Fitting a helical minibinder to a thioredoxin surface

A surface that mixes exposed hydrophobic groups with charges sets a binder an awkward chemical problem. It has to cover the greasy parts while giving nearby polar groups something in exchange for the water they lose. The site here, on a thioredoxin from an unclassified Chloroflexota bacterium, was built largely from loops and presented a tryptophan, aliphatic side chains, several aspartates and open stretches of backbone.

The target sequence was: MRGPIQVTERTFEREVLQPAVPVLVDFWASWCPSCRALAPALDEVSREEADRLKVVKIDVDRDPVLADRYGVDGLPTLILFQHGREVGRVVGALPKHALLAHFGKHLIPVSAA

The starting design, a 68-residue minibinder, was: NDDEEIKKLKIKDESDKRRLRRIRRTHKKSGDERGLKLFRKLLKRLRDVEDEEGFEGAMKQFREEAEQ

Computed backbone of the complex, before any changes:
Amino acid sequence: MRGPIQVTERTFEREVLQPAVPVLVDFWASWCPSCRALAPALDEVSREEADRLKVVKIDVDRDPVLADRYGVDGLPTLILFQHGREVGRVVGALPKHALLAHFGKHLIPVSAA
Amino acid sequence: NDDEEIKKLKIKDESDKRRLRRIRRTHKKSGDERGLKLFRKLLKRLRDVEDEEGFEGAMKQFREEAEQ
């Protein structure tokens, strides 16, 4: 039951590209008020969906190379990765229910086997 | 306009210019007038900056003001 972890270019492959579960990446910066407003909703999603989703954060002010690589133009930008590939993105802060509605189609229950 | 001001800066590093465009886009999209005012102040500070040390110093001042 831990909140989103901070990821850098050094840890990106391990934390975002290699996991079997989907990884939701929050590209953010401390100068961005809407990024700060989003944080509580991401904390709740990370805690509540921990079995089905990994949530991480990338500070674009400290790591502009990753932001450039993924074409992050405005903040916050949320990108969902599945098996090392981008499968969805949204730009802007959203309330928790809208985050779940937007990305939920990618969260397949493992018990459905 | 702000896009033309970024293009006119003496700094040459395109990654630094992309960082500035990201700041502008973020505040414009969210309608953050205080953020845009601080960003324009940052652009004025950058007008005569020619190297990375000066760029990062101006960015530091911008972040400090934005976090208040």
């Amino acid at each position: 039951m831990r909140g989103p972890i901070q990821v850098t270019e050094r840890t990106f492959e391990r934390e975002v590209l290699q996991p079997a579960v989907p990884v939701l990446v929050d590209f953010w910066a401390s100068w961005c008020p809407s990024c700060r407003a989003l944080a509580p909703a991401l904390d709740e999603v990370s805690r509540e969906e921990a079995d089905r989703l990994k949530v991480v954060k990338i500070d674009v002010d400290r790591d502009p190379v990753l932001a450039d690589r993924y074409g992050v133009d405005g903040l916050p930008t949320l990108i969902l990765f599945q098996h090392g590939r981008e499968v969805g993105r949204v730009v802007g802060a959203l309330p928790k229910h809208a985050l779940l509605a937007h990305f939920g189609k990618h969260l397949i229950p493992v018990s459905a086997a | 306009n702000d896009d033309e001001e970024i293009k006119k800066l003496k700094i040459k590093d395109e990654s630094d210019k992309r960082r500035l465009r990201r700041i502008r886009r973020t505040h414009k999209k969210s309608g953050d007038e205080r953020g845009l005012k601080l960003f324009r102040k940052l652009l004025k500070r950058l007008r005569d900056v020619e190297d990375e040390e000066g760029f990062e110093g101006a960015m530091k001042q911008f972040r400090e003001e934005a976090e208040q």

Every structure and binding effect described here was predicted by computer, and none was measured.

The starting binder met the target with its second and fourth helices. Binder residues I23, T26, H27, F62, R63 and A66 gathered around the target's W31, while R18, R19, R22, R25 and R63 paired with the target's aspartates D61, D68 and D73. A script chose the edits, and each mutant was built on and compared with the reference, meaning the best design up to that point.

The first mutant, H27Y/E67M, was predicted to stabilize the complex. In the second helix, H27 had rested against the target's W31, and tyrosine kept that contact while adding a hydrogen bond to the W31 backbone. In the fourth helix, methionine stayed against the target's S30 but gave up the glutamate's hydrogen bond to it. The binder's R19 also lost its salt bridge to the target's D61. Tyrosine's longer reach and hydroxyl group offer a plausible source of the gain, though the edits were not tested apart. Both were carried into the new reference.

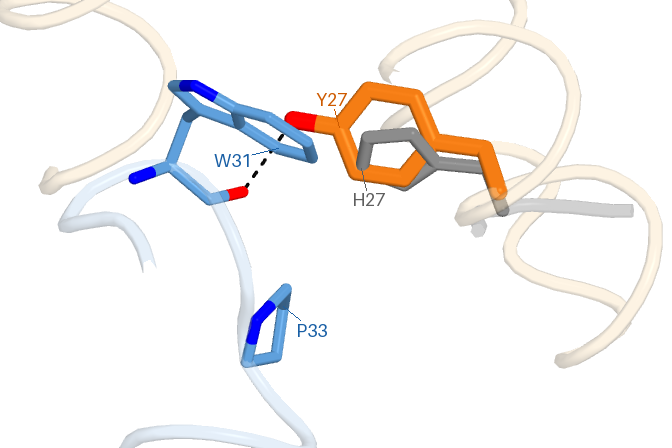
H27Y beside the target's W31 and P33, with the old side chain in gray, the new one in orange and target residues in blue. Dashes in these pictures mark polar contacts in a single prediction; the text goes by what most predictions agree on, which may be fewer bonds.

With R22L/I23L, the modelled hold on the target was looser than the reference's. R22, in the second helix, had stretched across the target's V60, D73 and L75, forming a salt bridge with D68 and a hydrogen bond to the V72 backbone. Leucine lay against much the same patch, now including V72 and G74, but could make neither polar bond. L23 met the target's W31 as isoleucine had, and the binder's R19 regained its bridge to D61. Covering polar backbone with hydrocarbon may have been costly, but the change at 23 could also have contributed.

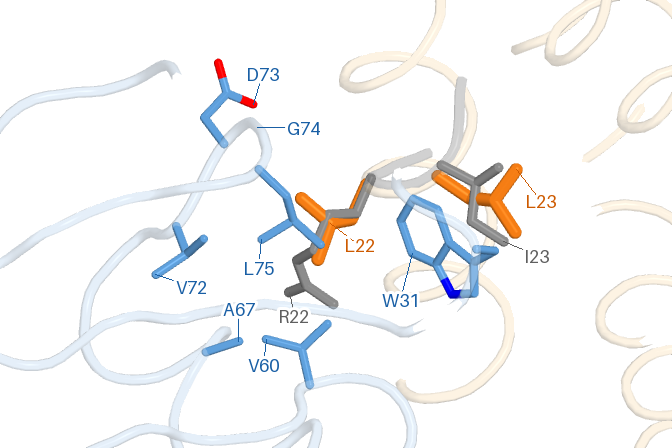
R22L/I23L among the target's W31, V60, A67, V72, D73, G74 and L75.

R19K/R22N rendered the binder neither more nor less potent in the prediction. R19 had leaned on the target's P64, whereas lysine only grazed D61. Asparagine at 22 gave up the arginine's contacts and instead hydrogen-bonded to the backbone of the target's G74. Nearby, the binder's R25 and T26 picked up contacts with G74 and C32, respectively. These may have compensated, and the result suggested that the salt bridge from position 22 was not indispensable. The reference stayed as it was.

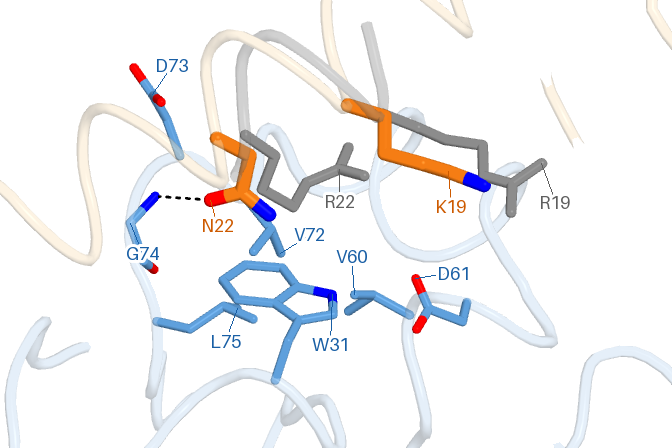
R19K/R22N with the target's W31, V60, D61, V72, D73, G74 and L75.

For F62A, the model indicated impaired binding. The phenylalanine, on the fourth helix, had sat against the target's W31, and alanine made no lasting contact with the target. Since this was a lone edit, the loss belonged to position 62, most likely because a methyl group left bare the part of the indole that a phenyl ring had covered.

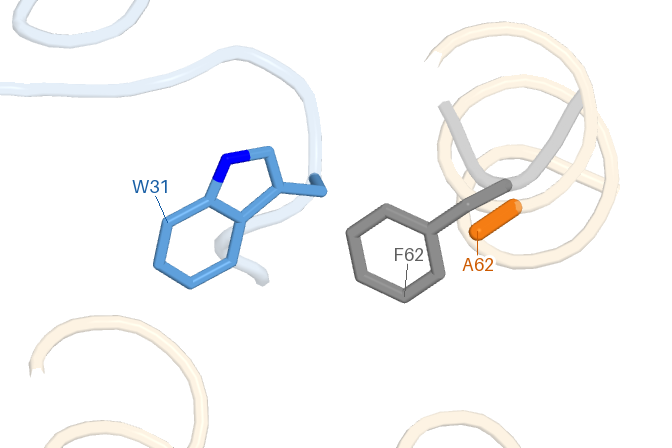
F62A next to the target's W31.

The predicted outcome of R22H/M59K was a large loss of binding. Histidine kept the hydrogen bond to the target's V72 backbone and touched V72 and L75, but lost V60, D73 and the bridge to D68. Position 59, in the fourth helix, only brushed the target's D61 with either side chain. Elsewhere the binder's K29 gained a hydrogen bond to the D73 backbone, while R63 lost its bridge to D61. A rigid ring may have suited position 22 poorly, or the lysine may have disturbed nearby R63, and this mutant could not separate the two.

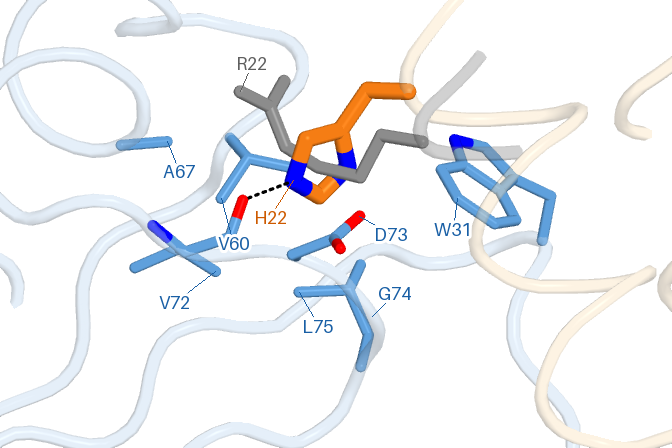
R22H with the target's W31, V60, A67, V72, D73, G74 and L75.

Under F39L, predicted affinity held steady. Position 39 lay on the binder's third helix, where neither residue made sustained contact with the target. Exchanging one hydrophobic side chain for another there was apparently tolerated, but the edit was not kept.

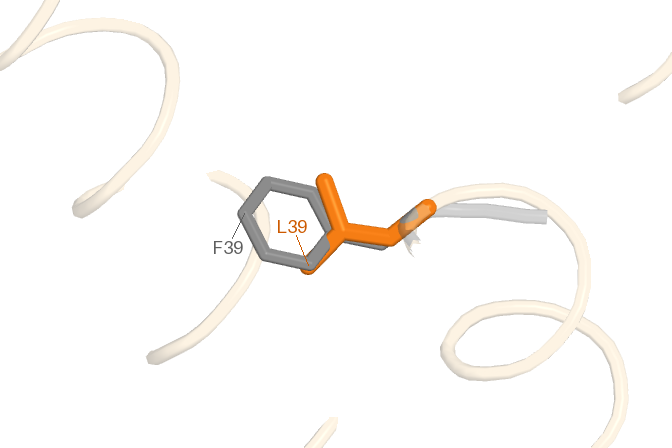
F39L, with no target residue close enough to be drawn.

R25K left the modelled complex about as stable as before. Lysine, like the arginine it replaced on the second helix, lay against the target's D73 and formed a salt bridge with it. A positive charge on a long, flexible chain seemed to serve in either form. The reference retained arginine.

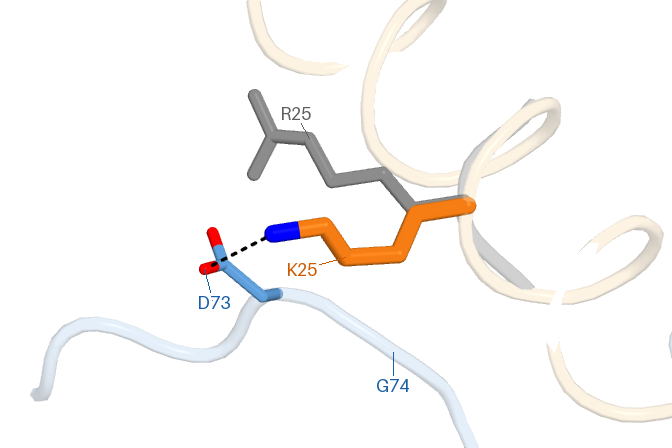
R25K near the target's D73 and G74.

Judged against the reference, S15R/Y27A had a weaker computed grip. The binder's S15, early in the second helix, had made only glancing contact with the target's P64 and D68, and arginine did little more than skim V65. Alanine at 27 lost both the ring contact with the target's W31 and the hydrogen bond to its backbone. That made Y27A the likelier cause, although it was not tested alone.

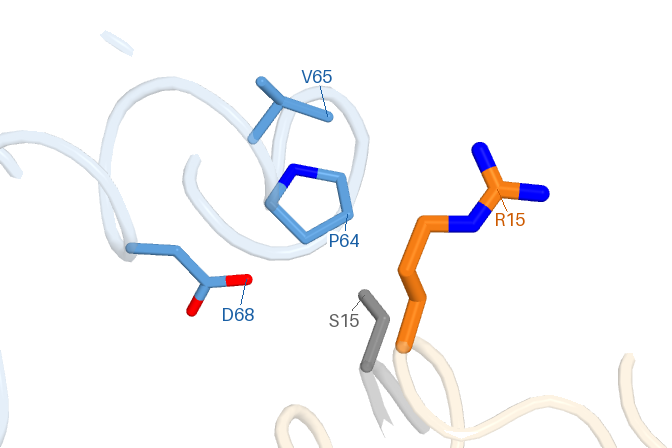
S15R near the target's P64, V65 and D68.

F62W/A66M was predicted to make the binder much less potent. Both edits enlarged fourth-helix side chains facing the target's W31. Tryptophan at 62 still met it, but methionine at 66 hardly reached it, where alanine had fitted closely. The binder's T26 gained contact with the target's C32, while R19 came away from P64 and R22 from V60. The added bulk may have crowded the space around W31 and shifted the binder, with either edit or both responsible.

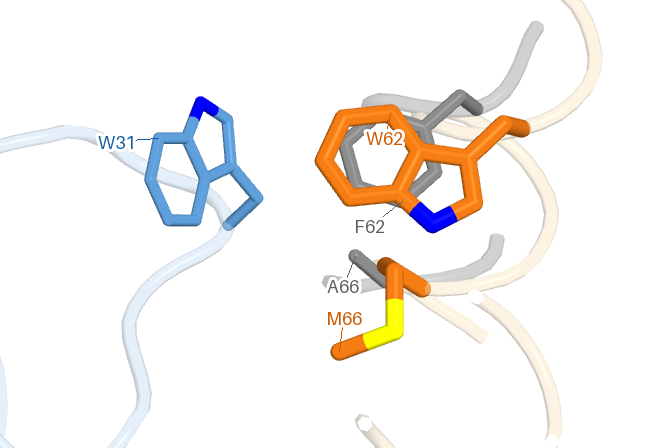
F62W/A66M around the target's W31.

For T26L/S30Y, both in the binder's second helix, the model pointed to severely impaired binding. T26 had nestled against the target's W31 and L75 and hydrogen-bonded to the L75 backbone, while the binder's S30 had only brushed the target's S34. The mutant could not be placed reliably on the target, so there were no new contacts to interpret. Losing the threonine hydroxyl and adding bulk at both positions were each possible causes.

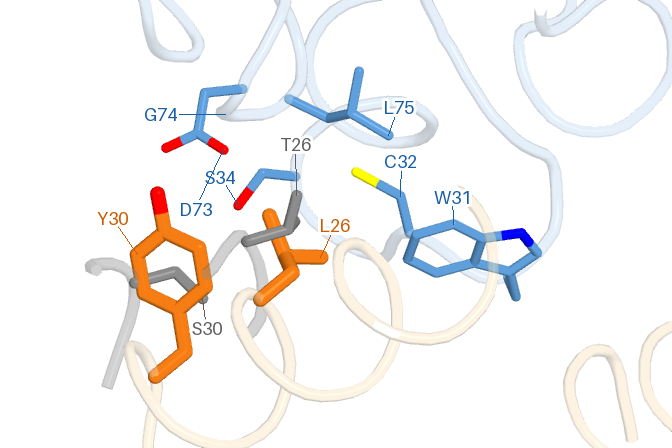
T26L/S30Y with the target's W31, C32, S34, D73, G74 and L75.

T26A on its own brought a large loss of predicted binding. Alanine still touched the target's W31 and L75, but the hydrogen bond to the L75 backbone was gone, and the binder's R22 also slipped off L75. A backbone group covered by a binder needs a partner to replace water, and threonine's hydroxyl probably supplied it. This reading also fitted the leucine mutant, which likewise lacked the hydroxyl.

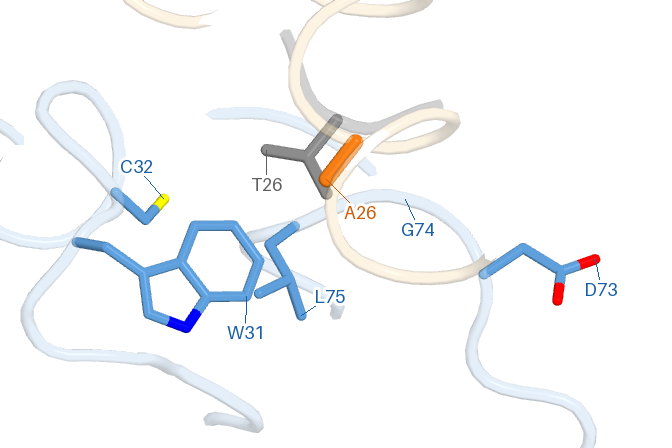
T26A with the target's W31, C32, D73, G74 and L75.

Under R22Y/I23F, expected affinity fell sharply. The edits put neighboring aromatic rings where arginine had reached the target's D68 and V72 backbone and isoleucine had met W31. No dependable bound arrangement emerged. The rings may have been too large for this part of the interface, but there were no contacts to confirm it.

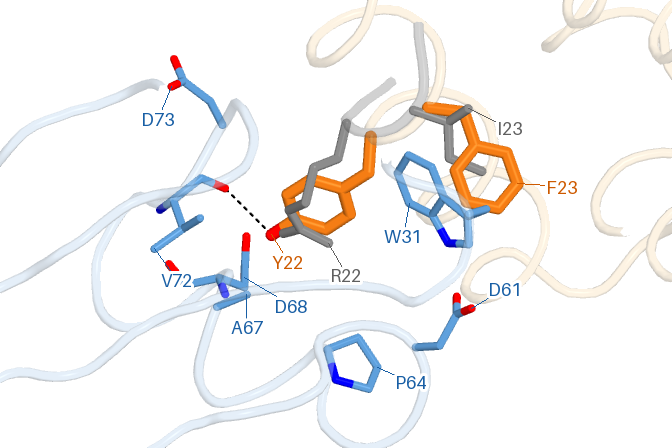
R22Y/I23F with the target's W31, D61, P64, A67, D68, V72 and D73.

D16L stabilized the predicted complex. Neither aspartate nor leucine at this second-helix position made steady contact with the target, so the contacts did not explain the gain. Leucine favors a helix more than aspartate does, and removing a negative charge might help near an acidic surface, but both ideas were conjecture. D16L joined H27Y/E67M in the reference.

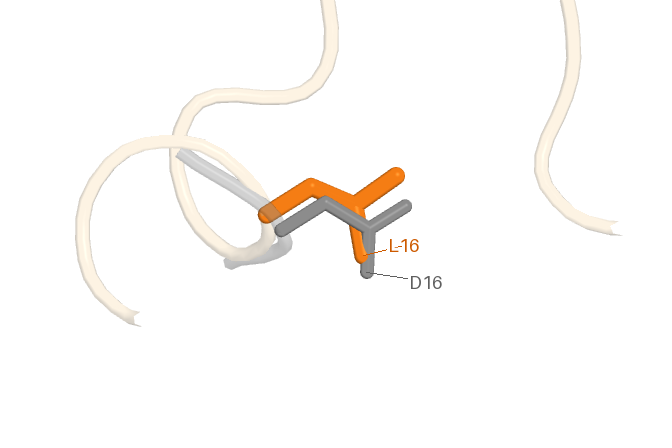
D16L, with no target residue near enough to be shown.

Against this updated reference, the modelled hold of K7R/R25K was neither firmer nor looser. Position 7, on the first helix, stayed clear of the target with either residue. Lysine at 25 again preserved the contact and salt bridge with the target's D73, agreeing with the earlier single edit. Neither change was carried forward.

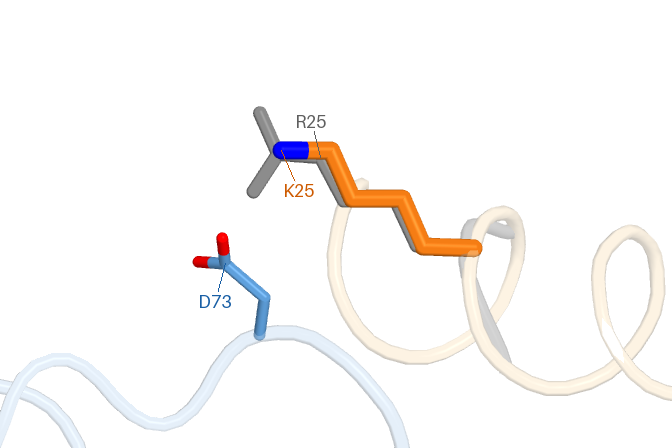
R25K beside the target's D73.

R22Y/I23K rendered the binder far less potent in the model, and no trustworthy placement on the target was found. Tyrosine again replaced the arginine that had bridged to the target's D68, this time with a charged residue replacing the isoleucine against W31. Tyrosine at 22 was the common suspect in both such mutants, though each also removed I23.

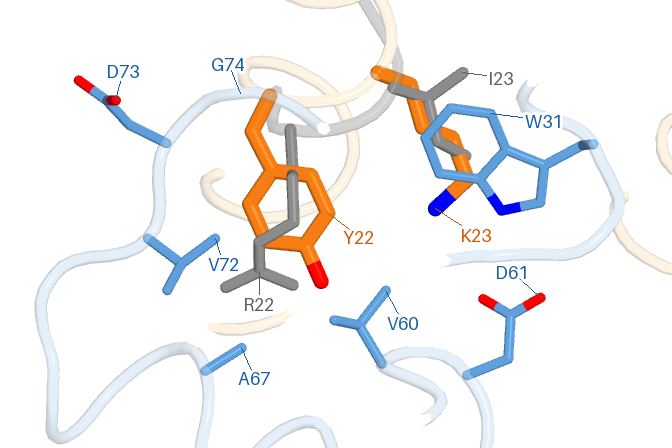
R22Y/I23K with the target's W31, V60, D61, A67, V72, D73 and G74.

The computed result for R63F was impaired binding. From the fourth helix, R63 had both lain along the target's W31 and formed a salt bridge with D61. Phenylalanine touched both residues but offered the carboxylate no charge, and the binder's R19 lost contact with the target's P64. Arginine probably suited this boundary because its chain could cover the indole while its tip met the acid.

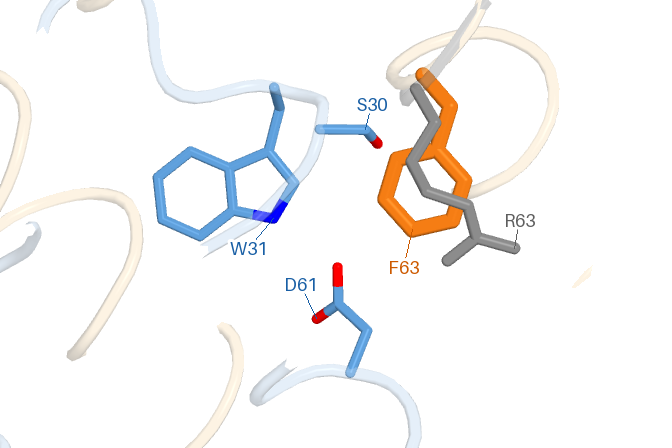
R63F with the target's S30, W31 and D61.

The outcome of Y27E/F62E was a large predicted loss of binding, with no reliable bound structure. Both of these binder rings had lain against the target's W31, and the tyrosine had also bonded to its backbone. Glutamates would be poor replacements, being costly to strip of water and bringing negative charge toward an already acidic site.

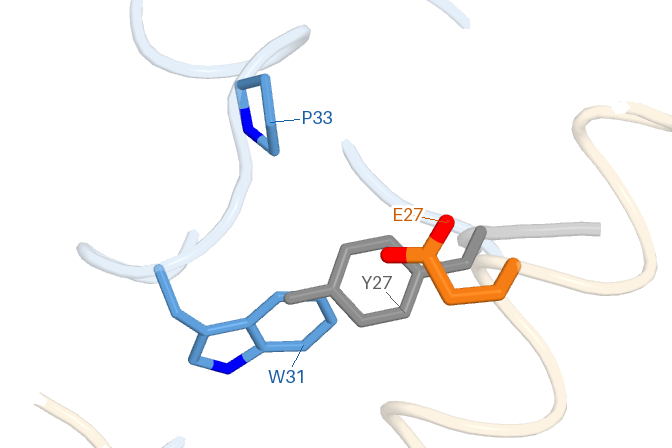
Y27E beside the target's W31 and P33.

The best design overall carried D16L, H27Y and E67M. It was predicted to bind far better than the starting design, and its interface was modelled with confidence.

Its sequence was: NDDEEIKKLKIKDESLKRRLRRIRRTYKKSGDERGLKLFRKLLKRLRDVEDEEGFEGAMKQFREEAMQ

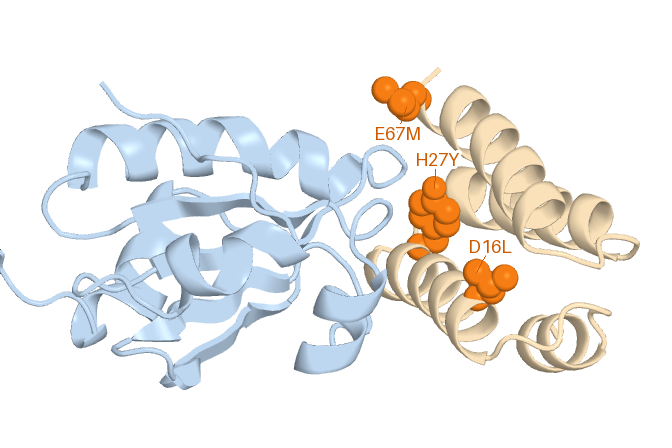
The whole final complex, with the target in pale blue, the binder in pale orange and side chains that differ from the start as orange spheres.

For this target, the predictions favored a close-fitting enclosure for its W31, with aromatic rings at binder positions 27 and 62, an aliphatic side chain at 23 and a small one at 66. They favored threonine at 26, bonded to the target's L75 backbone, and arginine at 63, spanning W31 and D61. Arginine or lysine served at 25 opposite D73. At 22, arginine reached D68 and the V72 backbone, although asparagine was tolerated alongside R19K. Leucine at 16 helped for reasons the contacts did not reveal, and methionine at 67 was retained without a test of its own. The changes to avoid were removing the hydroxyl at 26 or the charge at 63, shrinking the ring at 62 and, on the evidence of paired edits, putting leucine or a ring at 22 or placing extra bulk or acids around the target's W31.